Client: The target is a DUF3343 domain-containing protein from Clostridiaceae.

Target sequence: MEEFYLLTFKNTHDAIGCEKLLKEKKLMLQIMPTPTSMTKSCGISIKVSKESIEEIKALINRNELSVKVIYLYIERQFTVINIDK

Starting minibinder: SYSKIALNAAKEYFKENGKDTSKLRNKRNQDFLVYIIQKIMIEYGPNMSEKEIEKELAEIEKRIGKSEELSDEDKEFILEGAAIFFRKIQ

A model of the two together, with the target as the first chain:
């Protein structure tokens, strides 16, 4: 059963910056259409693997990434993960 | 930003060719078009050959995950809009 994280963004600029940084760090990513249930987000999202999420959270906490919401996809459902600041 | 110019160019092209422009009212399609154009402009600037444009668009298409929320028709529409934009600024 597939598990992954989905990163959503305020705008396309933030999504492009995230894609660039994750590629530079050689972290797996895939560009995904934002699900319609995730309102008020940019239509571009980034799927990342479970193995990368702790490093991605660290990047967010250091303000190296501008991510709006992190979702966990598990058991065919998205749940919000608290980024907590 | 190139987003307004790109959206207008795609809209005009589709109207001139008798195609439905309603797909450009979809915010997700607009965001994908803007994403493609901004990414290519940042990486290559305005000086691209037709061959380079085609190669980069094919690369981006491969990297977009499969989704029921962005059909193959939507992707084709978005990629055609981006190609038109880059041809116009040459």
């Amino acid at each position: 059963m597939e598990e992954f994280y989905l990163l959503t963004f305020k705008n396309t600029h933030d999504a492009i910056g995230c894609e660039k940084l994750l590629k530079e760090k050689k972290l797996m990513l895939q560009i995904m259409p934002t699900p319609t249930s995730m309102t008020k987000s940019c239509g571009i999202s980034i799927k990342v693997s479970k193995e990368s999420i702790e490093e991605i959270k660290a990047l967010i906490n250091r303000n190296e990434l501008s991510v709006k919401v992190i979702y966990l996809y598990i058991e065919r459902q998205f749940t919000v993960i608290n980024i907590d600041k | 930003s190139y987003s307004k110019i790109a959206l207008n160019a795609a809209k005009e092209y589709f109207k001139e060719n008798g195609k439905d422009t309603s797909k450009l009212r979809n915010k997700r399609n607009q965001d994908f078009l803007v994403y493609i154009i901004q990414k290519i402009m940042i990486e290559y600037g305005p000086n691209m050959s037709e061959k380079e444009i085609e190669k980069e668009l094919a690369e981006i298409e491969k990297r977009i995950g499969k989704s029921e929320e962005l059909s193959d028709e939507d992707k084709e529409f978005i990629l055609e809009g981006a190609a038109i934009f880059f041809r116009k600024i040459q």

Consultant: All the structures and binding effects I describe are computed by a prediction model, not measured in a laboratory.

Client: What does Q38N do to the binder?

Consultant: It brings a large predicted loss. Q38, in the binder's second helix, hydrogen-bonds to the target's T12 and rests against its I16. With asparagine, the model cannot place the binder reliably. The amide is one carbon closer to the backbone, which may leave it too short for both jobs. The starting design remains our reference, the best so far.

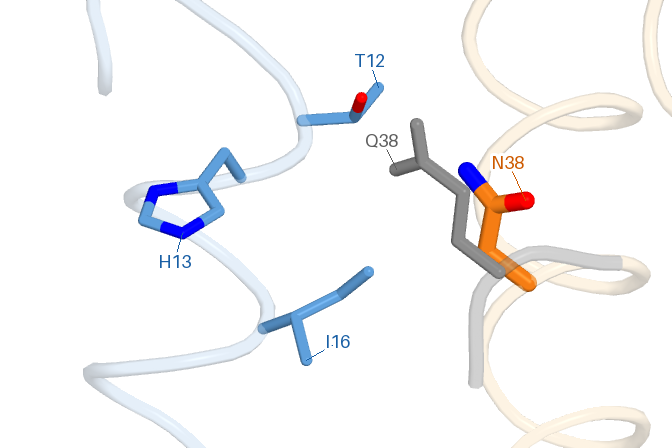
Q38N beside target residues T12, H13 and I16, with the old side chain gray, the new one orange and the target's residues blue. Dashes in these pictures mark polar contacts in a single prediction; the description keeps to bonds found in a majority of the models.

Client: How about N17E together with R63Q?

Consultant: The pair gives a predicted gain and becomes the reference. Position 17, in the first helix, has no lasting target contact either way. In the third helix, R63 sits near the target's K23, positive against positive. Q63 instead packs against the target's I31 and hydrogen-bonds with its Q30 and I31, while the binder's F32 picks up target M32. Trading repulsion for hydrogen bonds is a plausible cause, but neither substitution is tested alone.

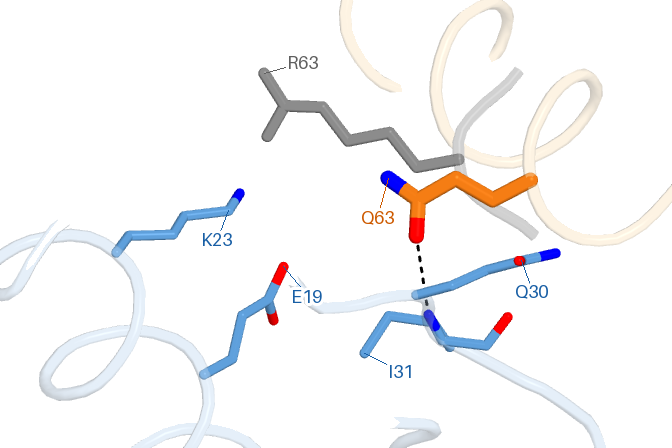
R63Q with target residues E19, K23, Q30 and I31.

Client: What happens with D31N?

Consultant: The predicted loss is large, so D31 stays. This second-helix aspartate lies against the target's C42 and G43 and hydrogen-bonds to the G43 backbone. Asparagine is nearly the same shape, yet the variant has no dependable binding pose. I infer that this target loop prefers a charged carboxylate, a stronger hydrogen-bond acceptor than a neutral amide.

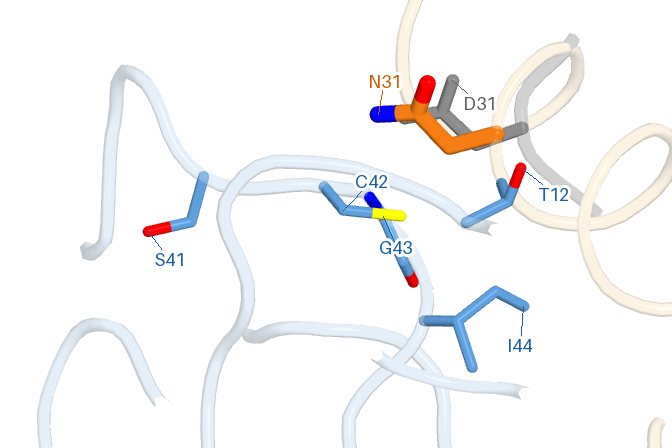
D31N, with the variant laid onto the earlier design's pose, near target residues T12, S41, C42, G43 and I44.

Client: And K39Y combined with E69W?

Consultant: Together they cause a large predicted loss, and both are dropped. In the reference, second-helix K39 forms a salt bridge with the target's E19, despite lying near its K23. E69, in a binder loop, rests on target P33 and P35. With the two aromatics, no convincing arrangement emerges. Either the missing charges or the added bulk could matter, and I cannot divide the blame between the positions.

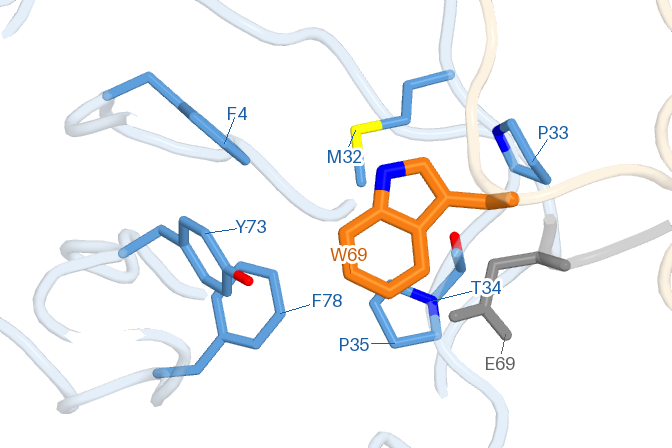
E69W among target residues F4, M32, P33, T34, P35, Y73 and F78.

Client: Where does S67Y leave us?

Consultant: With essentially no predicted change, so the reference stands. S67, in the same loop, touches the target's P33. Tyrosine spreads across target I31, M32 and P33 and hydrogen-bonds to the I31 backbone. However, the binder's F32 loses contact with I31 and M32, and its Q63 loses a hydrogen bond to that backbone. The ring seems to replace existing contacts more than add to them.

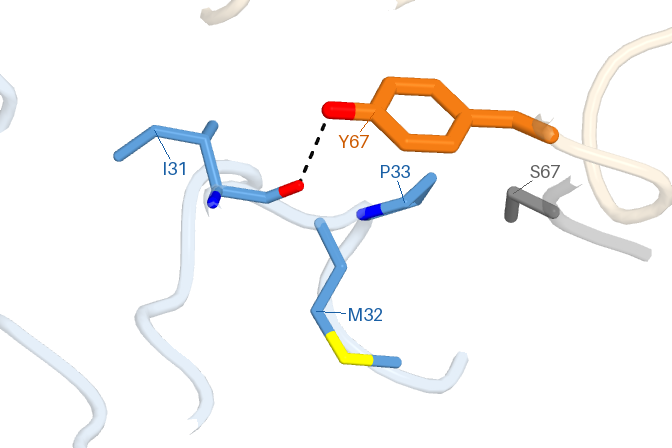
S67Y alongside target residues I31, M32 and P33.

Client: What about reversing a charge with E69R?

Consultant: That is a predicted loss, and we keep glutamate. Arginine rests on the same target prolines, P33 and P35. Elsewhere, the binder's F32 parts from target I31 and M32, and its Q63 gives up the hydrogen bond to the I31 backbone. S67Y sheds those contacts too, but supplies replacements, which may explain the difference.

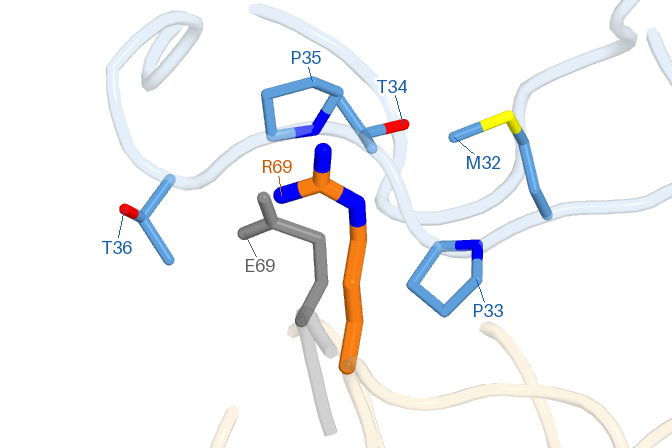
E69R next to target residues M32, P33, T34, P35 and T36.

Client: How does D20S fare?

Consultant: It yields a predicted gain and is carried forward. Neither residue at this binder loop position holds a steady target contact. Further off, the binder's E56 forms a salt bridge with target K23 while approaching the like-charged target E19. The binder's Q63 loses its bond to the target's I31 backbone, and E69 leaves target P33. These mixed shifts do not explain the gain, which is presumably indirect.

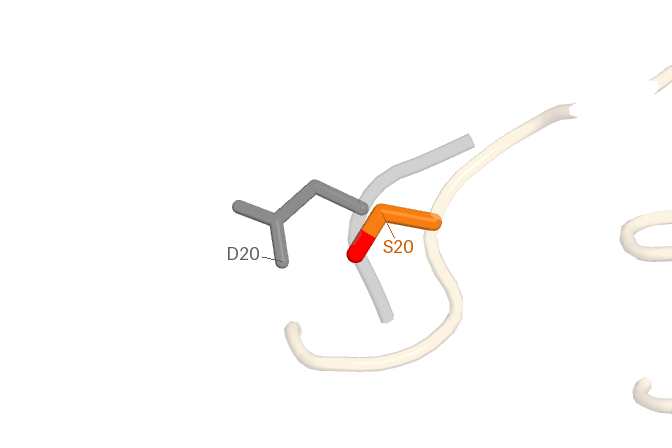
D20S, with no target residue close enough to be drawn.

Client: What is the effect of E43Y?

Consultant: A predicted loss, so the reference is unchanged. The binder's second-helix E43 only grazes the target's K20, whereas tyrosine packs against it. Binder K39 also gains target I16, and E69 shifts from target P35 to P33. Meanwhile, the binder's R28 and E69 both lose hydrogen bonds to target T36. The new packing may not make up for those bonds.

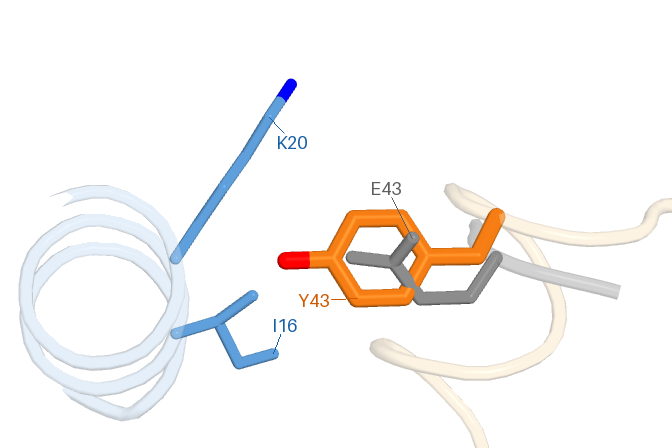
E43Y near target residues I16 and K20.

Client: Suppose we make position 38 hydrophobic, with Q38I?

Consultant: A large predicted loss follows, and Q38 is retained. Isoleucine might seem a good partner for the target's I16, but its side chain cannot hydrogen-bond to target T12, and the model settles on no trustworthy pose. Like asparagine, it also has less reach than glutamine.

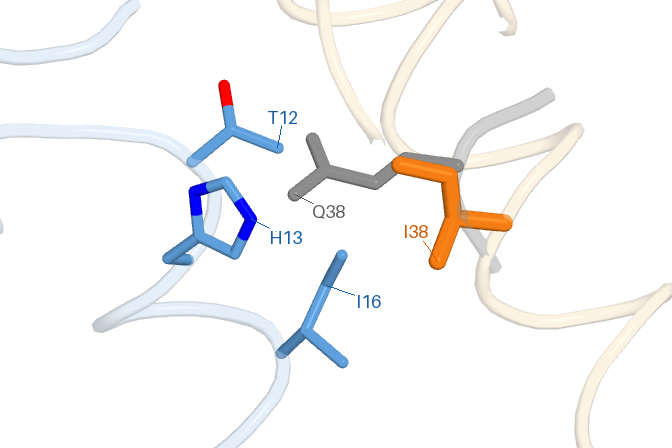
Q38I with target residues T12, H13 and I16.

Client: What does E69P do?

Consultant: It is set aside after a large predicted loss. In this reference, E69 packs against the target's P35 and hydrogen-bonds to its T36 backbone. Proline touches only target P33. The binder's Q63 gains hydrogen bonds with target K23 and I31, while E56 moves away from target K23 and E19. Proline lacks glutamate's reach and polar tip, and it may also constrain the loop.

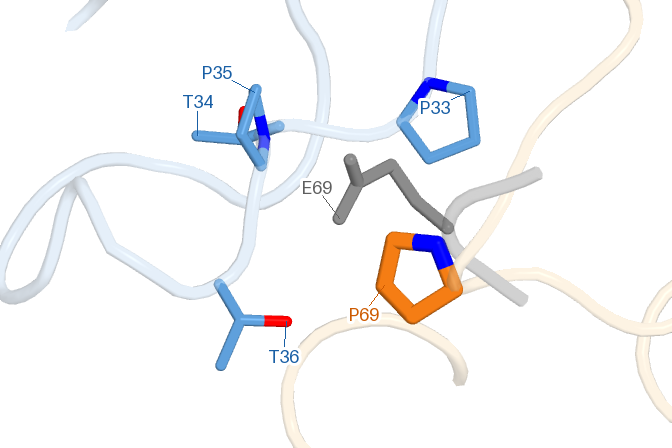
E69P beside target residues P33, T34, P35 and T36.

Client: And Q38N again, on the current reference?

Consultant: Once more the predicted loss is large, and we keep glutamine. This time there is a pose to inspect: N38 only brushes the target's I16 and makes no hydrogen bond to its T12. That supports the idea that length matters here.

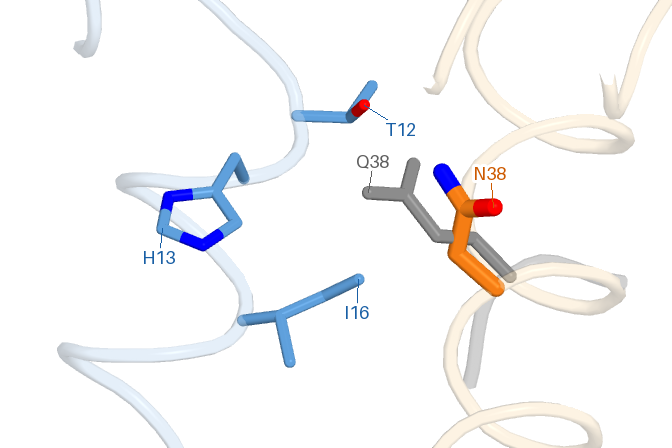
Q38N in the updated binder, near target residues T12, H13 and I16.

Client: Q38E keeps the length. How does it compare?

Consultant: It shows a predicted loss, milder than with asparagine or isoleucine, and is not kept. Glutamate preserves the hydrogen bond to target T12 but not the packing on target I16, perhaps because a charge sits poorly beside a hydrophobic side chain. The binder's Q63 and E69 regain target I31 and P33, respectively, while its R28 lets go of target T36, and E56 of target K23 and E19.

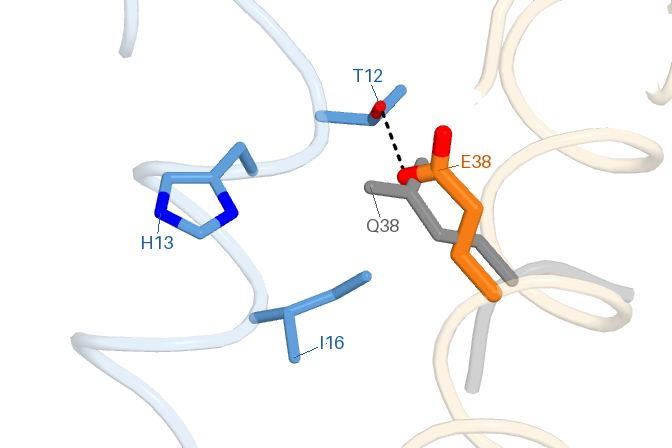
Q38E with target residues T12, H13 and I16.

Client: What comes of E56R?

Consultant: A predicted gain, making this variant the reference. Third-helix E56 has a salt bridge with the target's K23 but also lies near its negative E19. R56 holds no steady contact. The binder's Q63 and G65 now form backbone-to-backbone hydrogen bonds with target I31, although R28 loses target T36 and G43, and F32 loses target M32. Relief of the repulsion and the new backbone pairing may outweigh those losses.

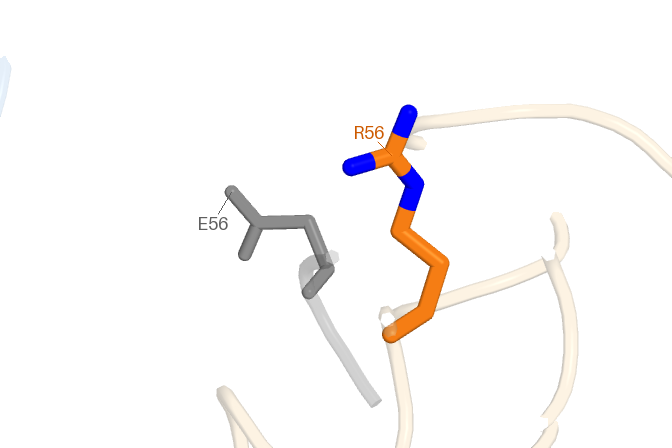
E56R, with the old binder laid onto the new pose and no target residue close enough to be drawn.

Client: How do K39N and G65L do together?

Consultant: They produce a large predicted loss, and neither is adopted. N39 scarcely reaches the target's E19, so that salt bridge goes. L65, in the binder loop, has no stable contact, and both backbone bonds to target I31 disappear. The binder's R56 now pairs with E19, and R28 and F32 recover target G43 and M32, but apparently that is not enough. Either substitution could be responsible.

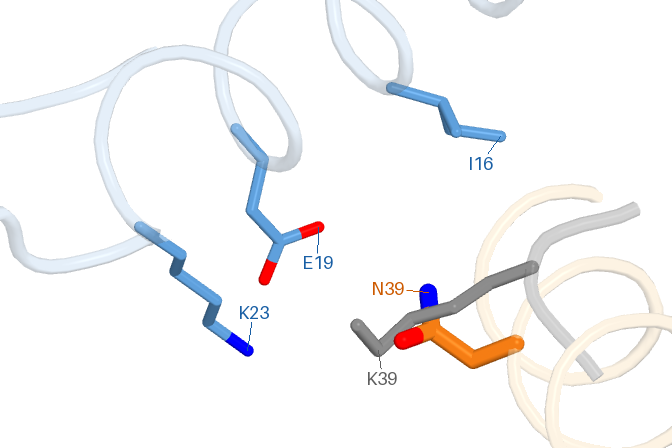
K39N near target residues I16, E19 and K23.

Client: What about S3E with E69F?

Consultant: This combination gives a large predicted loss, leaving the reference in place. In the first helix, S3 skims the target's T12, and E3 only skims its N11 and T12. The clearer change is at 69, where phenylalanine lies on target M32 and P33 instead of P35. This variant alone cannot separate the two effects.

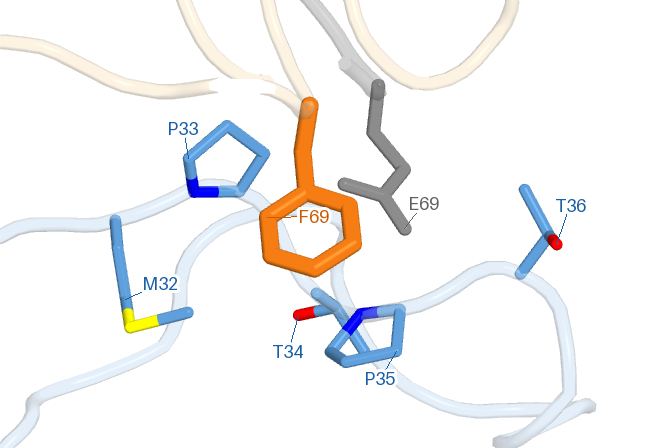
E69F, from the paired variant, with target residues M32, P33, T34, P35 and T36.

Client: And E69F by itself?

Consultant: The predicted loss is again large, so this substitution does the damage even without S3E, and E69 stays. The ring makes the same move from target P35 to M32 and P33. Proline also gives up P35 and fares badly, whereas arginine keeps it and loses less. That suggests the contact matters, though arginine shows it is not sufficient.

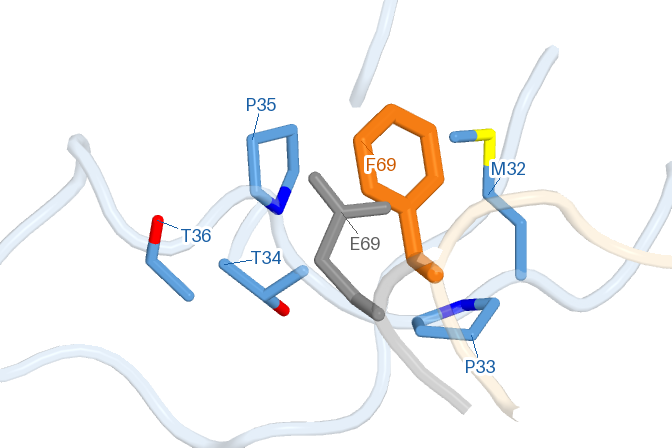
E69F alone, with target residues M32, P33, T34, P35 and T36.

Client: Which design is best overall?

Consultant: The one carrying N17E, D20S, E56R and R63Q. It has a confidently modelled interface and a large predicted gain over the start.

Final sequence: SYSKIALNAAKEYFKEEGKSTSKLRNKRNQDFLVYIIQKIMIEYGPNMSEKEIEKRLAEIEKQIGKSEELSDEDKEFILEGAAIFFRKIQ

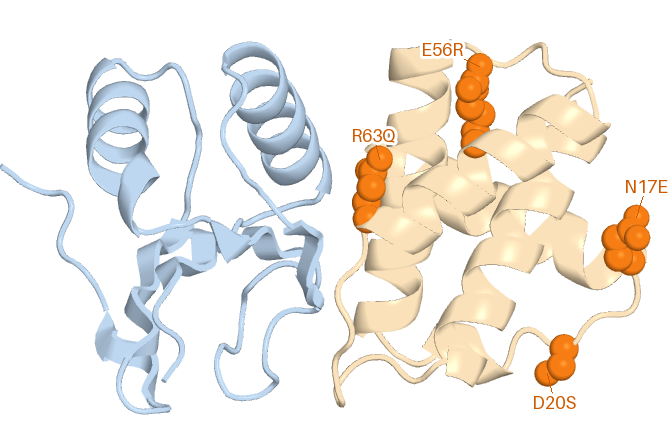
The whole final complex, with the target pale blue, the binder pale orange and side chains that differ from the start as orange spheres.

Client: So what does this target want from a binder?

Consultant: The predictions favor keeping the second helix's contacts. They call for aspartate at binder position 31 against the target's C42 and G43, and glutamine at 38, long and neutral, to span target T12 and I16. Binder F32 covers target P33 and I44, while Y35 packs on target I16, I31 and I44 and hydrogen-bonds to E19. Binder V34 rests on target T12, R28 bonds to the T34 backbone, and K39 pairs with E19. Of those five, only K39 is varied, and never alone.

From the third helix and following loop, the predictions favor backbone pairing of Q63 and G65 with target I31, packing of S67 and L70 on target P33, and glutamate at 69 against target P35. They also lean toward removing like charges near the target's E19 and K23.

They disfavor shortening or charging position 38, neutralizing 31, and putting arginine, proline or phenylalanine at 69. Extra bulk deserves caution, too: none of the variants that adds an aromatic ring brings a predicted gain.